Mutating a nanobody against a DUF2203 domain-containing protein

The target is a DUF2203 domain-containing protein from a Chloroflexota bacterium.

Target sequence: MPQFTRAEAEALLPRVRPLLEDLKRRKATYDARPSPPVASEIEALLRELAELRVEVKDLDSGLIDFRTQRSGEEVYLCWRLGEGDRIAWWHTLEGGFAARRPLVEN

Starting nanobody, numbered sequentially along the chain: QVKLEESGGGLVQAGGSLRLSCAASGRTSSTDLMGWFRQTPGKERELVAAILSSNGSIHYADSVKGRFTISRDNAKSTVYLQMNSLKPEDTAVYYCAALTSPRFEFYWGPGTQVTVSS

Here is the predicted structure of the unmutated complex.
């Protein structure tokens, strides 16, 4: 599976953030008034994020994961809209947002 | 596919300035993003600044905002980093990186050393 370093994932945030903001707006529109055109817009945004190898875990909050490696194991770097320019969290593939742990810089 | 080469590093006193350049060659029309990263021994590389090719949007790390400026010369396939008000903490190897489309793979230059003495 393609993997990111923390630095690579952080470099993607300027590219990803506007897509997530648009996705959040389209999702809110869809929830208020479902329609096929808005569903198609949401699908197109999700496809673009998937091409960037970004896994969207919650559309409403803009929660995403990036696959990475930590001590020889594949895990997720975890980031959500509003968390700024640094990716500060990780979790196992089996875990989720609630199980995320801080990245410790030395 | 894309080859990157940094220049402009060196030794400078705190408070001084340096201008880094990154020349891209090869399939430069396929770059989606270019940026600067830095690394000190024993630490992970960190993003310093990035510029998107599609709309020119720019991002800076909090630690360099107001002091560093990224810019691009599309005619020369070159990205610059103007580093002002340099601090000893800015001492690092600075790497240029490019994210290519449509596969979204990162390419890296060999790096240029920046040393800021107090």
């Amino acid at each position: 599976m393609p993997q990111f370093t923390r630095a690579e994932a952080e470099a993607l945030l300027p590219r990803v953030r506007p897509l997530l903001e648009d996705l959040k707006r389209r999702k809110a529109t869809y929830d208020a008034r479902p329609s096929p055109p808005v569903a198609s817009e949401i699908e197109a945004l999700l496809r673009e994020l998937a091409e960037l190898r970004v896994e969207v875990k919650d559309l409403d909050s803009g929660l995403i994961d990036f696959r990475t490696q930590r001590s020889g194991e594949e895990v997720y770097l975890c980031w959500r809209l509003g968390e700024g320019d640094r990716i500060a969290w990780w979790h196992t593939l089996e875990g989720g947002f609630a199980a995320r742990r801080p990245l410790v810089e030395n | 596919q894309v080859k990157l080469e940094e220049s402009g590093g060196g030794l400078v006193q705190a408070g001084g300035s340096l201008r880094l350049s990154c020349a891209a060659s090869g399939r430069t029309s396929s770059t989606d993003l270019m940026g600067w990263f830095r690394q000190t021994p024993g630490k992970e590389r960190e993003l310093v600044a990035a510029i998107l090719s599609s709309n020119g949007s720019i991002h800076y790390a909090d630690s360099v905002k107001g002091r560093f400026t990224i810019s691009r010369d599309n005619a020369k396939s070159t990205v610059y980093l103007q580093m002002n008000s340099l601090k000893p903490e800015d001492t690092a190897v600075y790497y240029c990186a490019a994210l290519t489309s449509p596969r979204f793979e990162f390419y890296w230059g060999p790096g240029t050393q920046v040393t800021v003495s107090s």

All structures and binding outcomes here are computed predictions rather than measurements.

Design 1. The mutation D32T replaces an aspartate in the binder's CDR1 loop that forms a salt bridge with R15, on a target helix. Owing to D32T, the complex is predicted to weaken. The variant cannot be placed reliably on the target, so its contacts are unknown. Threonine has no charge, and losing the ion pair is the likely cost. We keep the starting design.

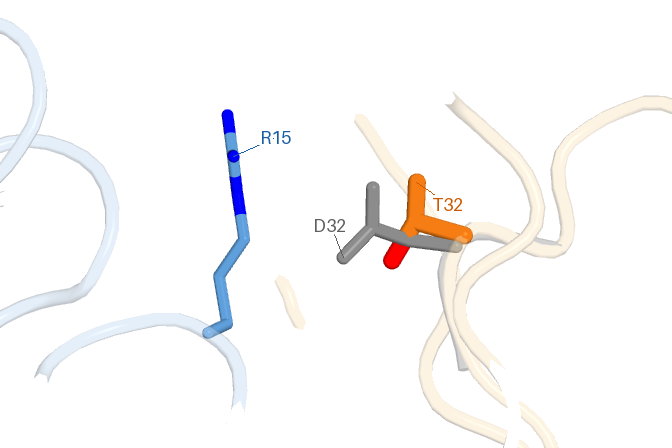
D32T beside target R15, with the old side chain in gray, the new one in orange and the target in blue. Only one of the repeated predictions is pictured each time, with dashes for its possible hydrogen bonds; only those that persist from model to model count as bonds in the text.

Design 2. F104Y adds a hydroxyl to a CDR3 phenylalanine that rests against target E51 and L52. The predicted outcome is a loss of affinity. No dependable bound structure emerges, but the tip of the ring may lack room for a hydroxyl, or a partner to hydrogen-bond with it. F104 stays.

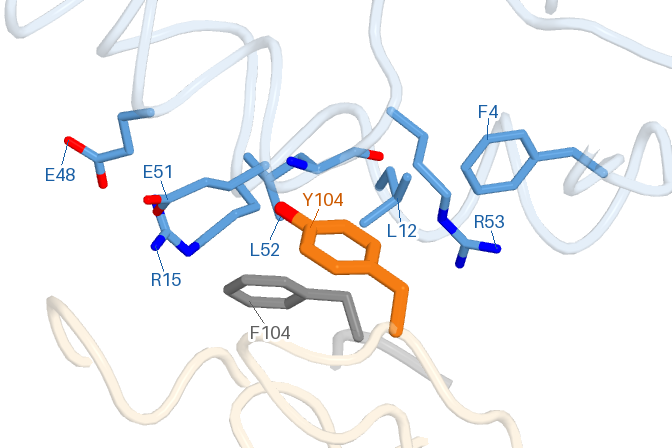
F104Y laid onto the earlier design's pose, with target residues including L12, E51, L52 and R53.

Design 3. D32S puts a small, polar serine in place of the aspartate that pairs with target R15. This variant is expected to associate less readily than the best design so far, still the starting sequence. Its binding geometry is uncertain. As with threonine, a neutral hydroxyl seems a poor substitute for a carboxylate facing arginine.

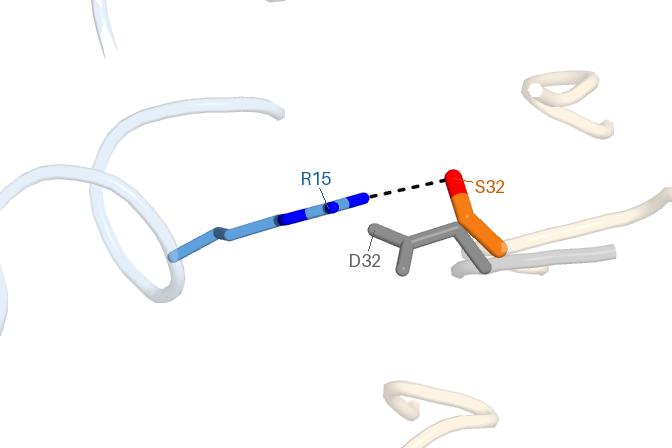
D32S, shown with target R15.

Design 4. D32E lengthens the acidic partner of target R15 by one methylene group. With this mutation, the modelled complex strengthens. E32 keeps the salt bridge, and elsewhere binder F106 gains a contact with target F4. The longer side chain may reach the arginine more comfortably and let the binder settle differently. We carry D32E forward in the best design so far.

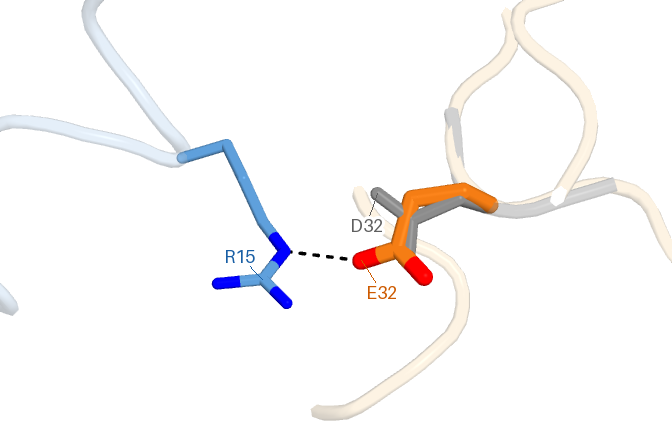
D32E, shown with target R15.

Design 5. F104H exchanges the phenyl ring lying against target E51 and L52 for a smaller, more polar imidazole. The prediction is essentially no change in affinity. H104 touches the same two residues, which suggests that another flat ring can do the same job. With no clear gain, we retain F104.

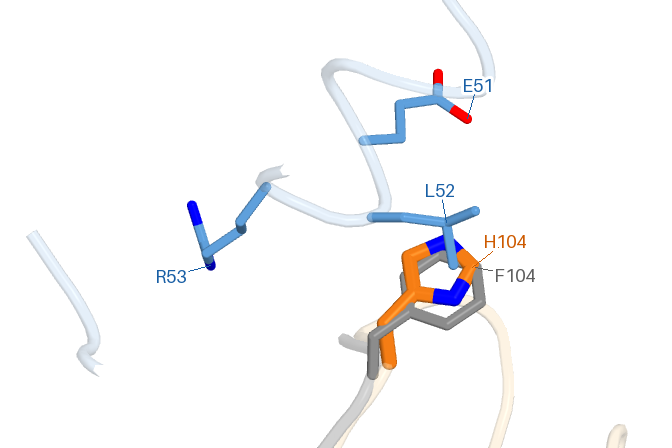
F104H beside target E51, L52 and R53.

Design 6. L33I alters a CDR1 leucine that only grazes target A11. The variant is predicted to bind less readily than the best design so far, and L33 stays. Its placement is unreliable, and so slight an original contact does not explain the loss. Branching next to the backbone might disturb the loop that presents binder E32.

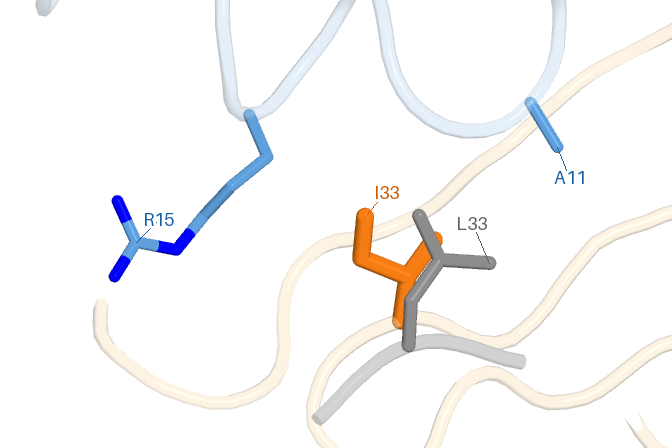
L33I near target A11 and R15.

Design 7. E32L swaps the glutamate bridging to target R15 for a hydrophobic leucine. Owing to E32L, the computed complex weakens greatly. There is no trustworthy structure to inspect, but leucine can offer the arginine neither an opposite charge nor a side-chain hydrogen bond, which probably accounts for the loss. We keep E32.

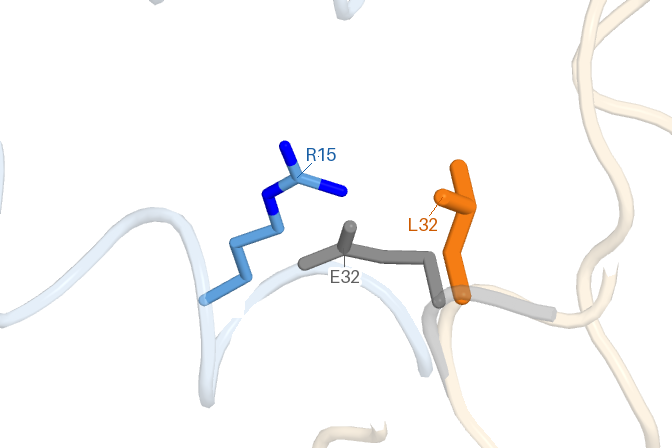
E32L next to target R15.

Design 8. F106E puts an acid in place of a CDR3 phenylalanine that contacts target F4, E8, A11 and L12. The predicted outcome is a large loss of affinity, so F106 remains. The new contacts cannot be assigned. Glutamate plausibly costs twice, by removing a ring from a mostly nonpolar patch and by bringing negative charge near target E8.

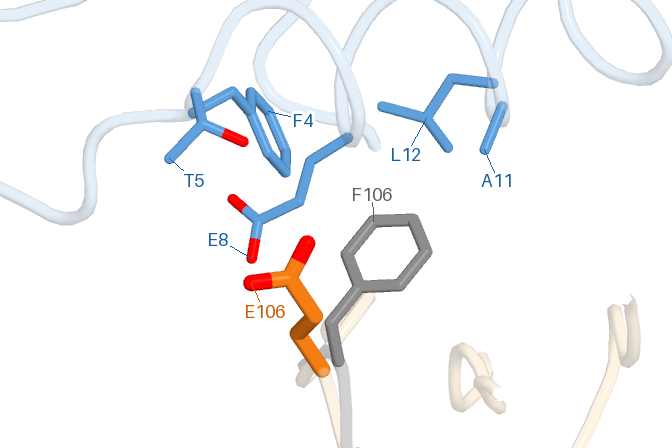
F106E laid onto the earlier design's pose, with target F4, T5, E8, A11 and L12.

Design 9. F104T replaces the ring against target E51 and L52 with a short, branched, polar side chain. The variant is expected to associate less readily than the best design so far and is set aside. How it sits on the target is unclear, though threonine probably covers too little of the surface that a ring reaches.

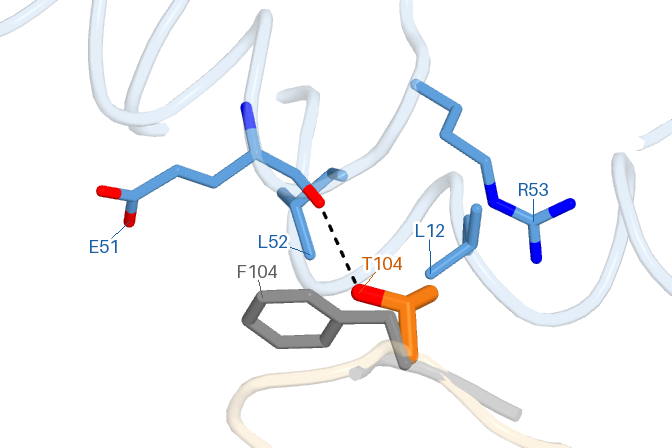
F104T among target L12, E51, L52 and R53.

Design 10. F104V substitutes a small, wholly nonpolar valine for the same ring on target E51 and L52. With valine here, the complex is predicted to weaken sharply, and we keep F104. No reliable binding mode is found. Since polar histidine is tolerated, shape and reach appear to matter more than hydrophobicity alone. The contacts do not tell us why valine fares worse than threonine.

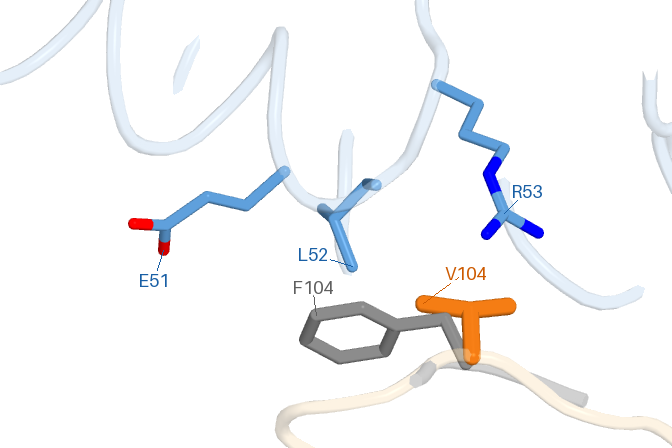
F104V beside target E51, L52 and R53.

Design 11. F104N offers target E51 and L52 an amide in place of the phenyl ring. The computed result is a loss of affinity. N104 still meets target L52 but no longer lies against E51, so the amide seems too small to span both as phenylalanine and histidine do. The mutation is dropped.

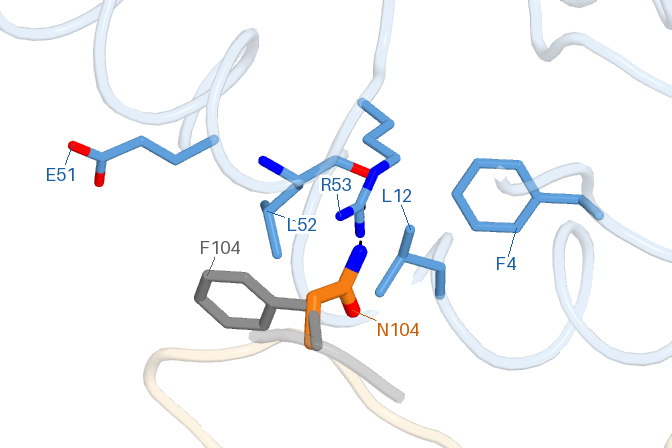
F104N with target F4, L12, E51, L52 and R53.

Design 12. F104S cuts the side chain touching target E51 and L52 down to a serine. This variant is predicted to engage the target less readily than the best design so far, which stands. Its bound position is uncertain. Lost ring packing is again the likely cause, although size is not the whole story, because the larger valine does worse.

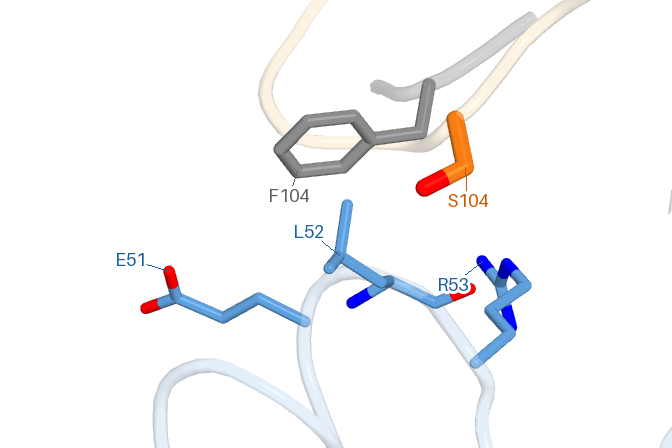
F104S near target E51, L52 and R53.

Design 13. E32W places a bulky tryptophan where glutamate pairs with target R15. As a result, the modelled complex weakens greatly, and E32 is retained. The variant has no well-defined placement. Aromatic rings can stack against arginine, but any such benefit here seems outweighed by the missing charge and perhaps by crowding.

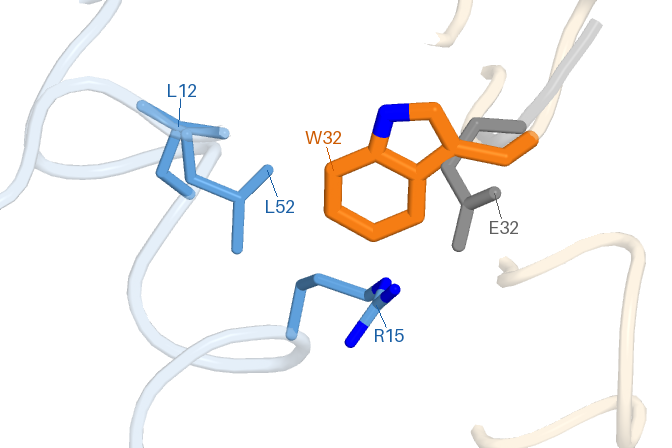
E32W laid onto the earlier design's pose, with target L12, R15 and L52.

Design 14. L99V shortens a CDR3 leucine in light contact with target L12. The predicted outcome is lower affinity. V99 still brushes L12, but binder F104 loses its packing against target E51, and binder W108 its packing against target E8. L99 may therefore help position other interface residues, and we keep it.

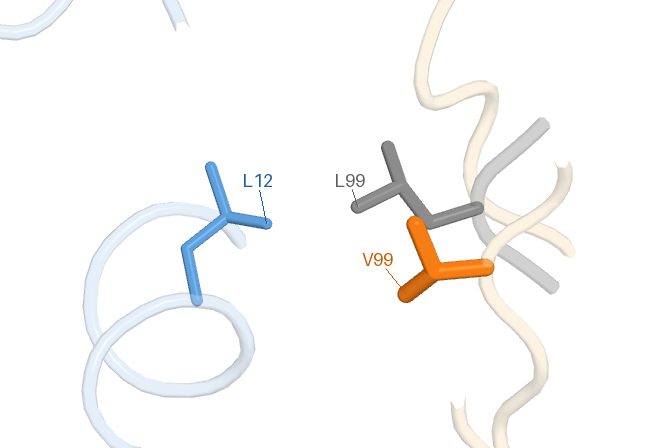
L99V, shown with target L12.

Design 15. L52P changes the binder's own L52, a CDR2 residue lying against target P14 and R15. The variant is expected to associate far less readily than the best design so far and is discarded. Its contacts are unresolved. Proline has less reach, restricts the backbone and lacks an amide hydrogen, so it may both remove packing and distort CDR2.

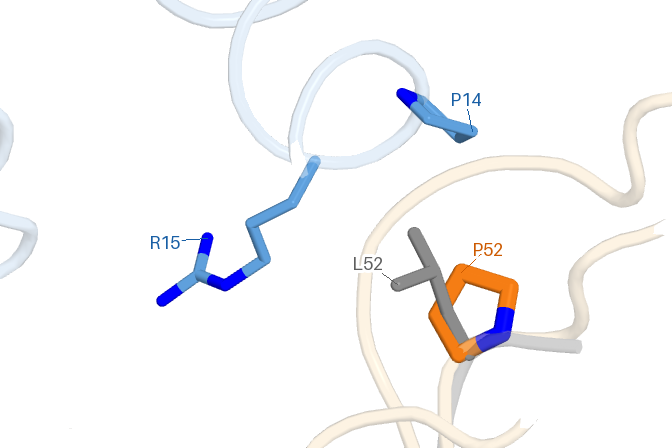
Binder mutation L52P beside target P14 and R15.

Design 16. L52F replaces that same binder leucine on target P14 and R15 with an aromatic ring. Owing to L52F, the complex is predicted to strengthen. F52 keeps both contacts, while target A11 gains packing from binder L33 and loses it from binder F106. A broad, flat ring plausibly fits the proline and arginine better. The best design so far becomes D32E/L52F.

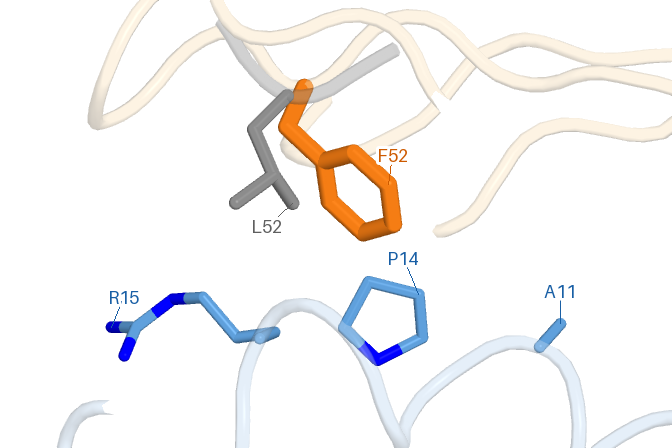
Binder mutation L52F with target A11, P14 and R15.

Design 17. F52Y adds a hydroxyl to the binder ring that now covers target P14 and R15. The predicted outcome is a gain of affinity. Y52 preserves that packing and adds a hydrogen bond to the backbone of target A11, the likely source of the gain. The same substitution is unfavorable at binder position 104, so a hydroxyl's value appears to depend on its surroundings. We keep Y52.

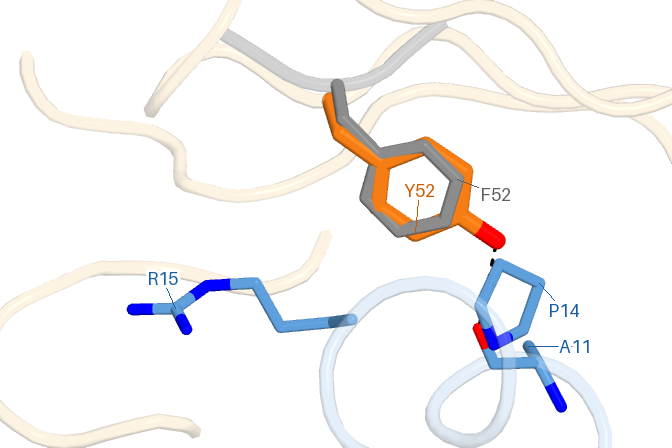
Binder mutation F52Y with target A11, P14 and R15.

The best design overall is D32E/L52Y. It is predicted to bind far better than the starting nanobody, and its interface is modelled with moderate confidence.

Final sequence: QVKLEESGGGLVQAGGSLRLSCAASGRTSSTELMGWFRQTPGKERELVAAIYSSNGSIHYADSVKGRFTISRDNAKSTVYLQMNSLKPEDTAVYYCAALTSPRFEFYWGPGTQVTVSS

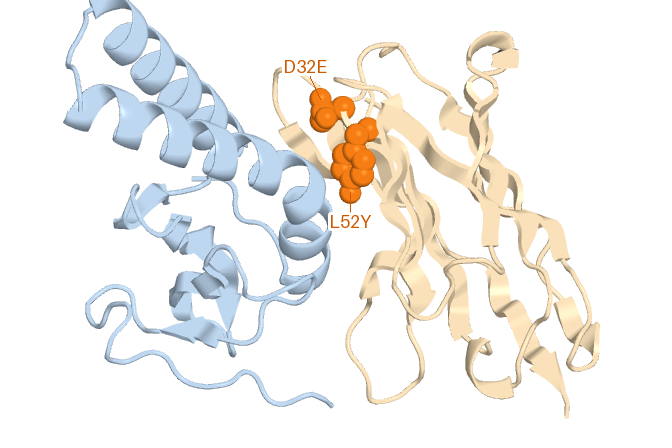
The whole final complex, with the target in pale blue, the binder in pale orange and the side chains changed by D32E/L52Y as orange spheres.

What does this target want from a binder? Around target A11, P14 and R15, the predictions favor an acid and an aromatic ring. Binder position 32 supplies the charge that pairs with R15, with glutamate preferred to aspartate. Binder position 52 covers P14 and R15, and does best among the residues tried with tyrosine, which also reaches the backbone of A11.

In CDR3, the predictions favor phenylalanine or histidine at 104, against target E51 and L52, and keeping phenylalanine at 106, against target F4 and E8. Leucine is preferred to isoleucine at binder position 33 and to valine at 99, even though both leucines make only light contact when tested. The framework also contributes in the model, with binder F37 against target A7 and A11, E44 forming a salt bridge with target R6, and W108 hydrogen-bonding to target E8, although no mutation tests these positions.

The changes to avoid, according to the predictions, are a neutral residue at binder position 32, especially a hydrophobic one, proline at 52, glutamate at 106, and either tyrosine or a small side chain without a ring at 104.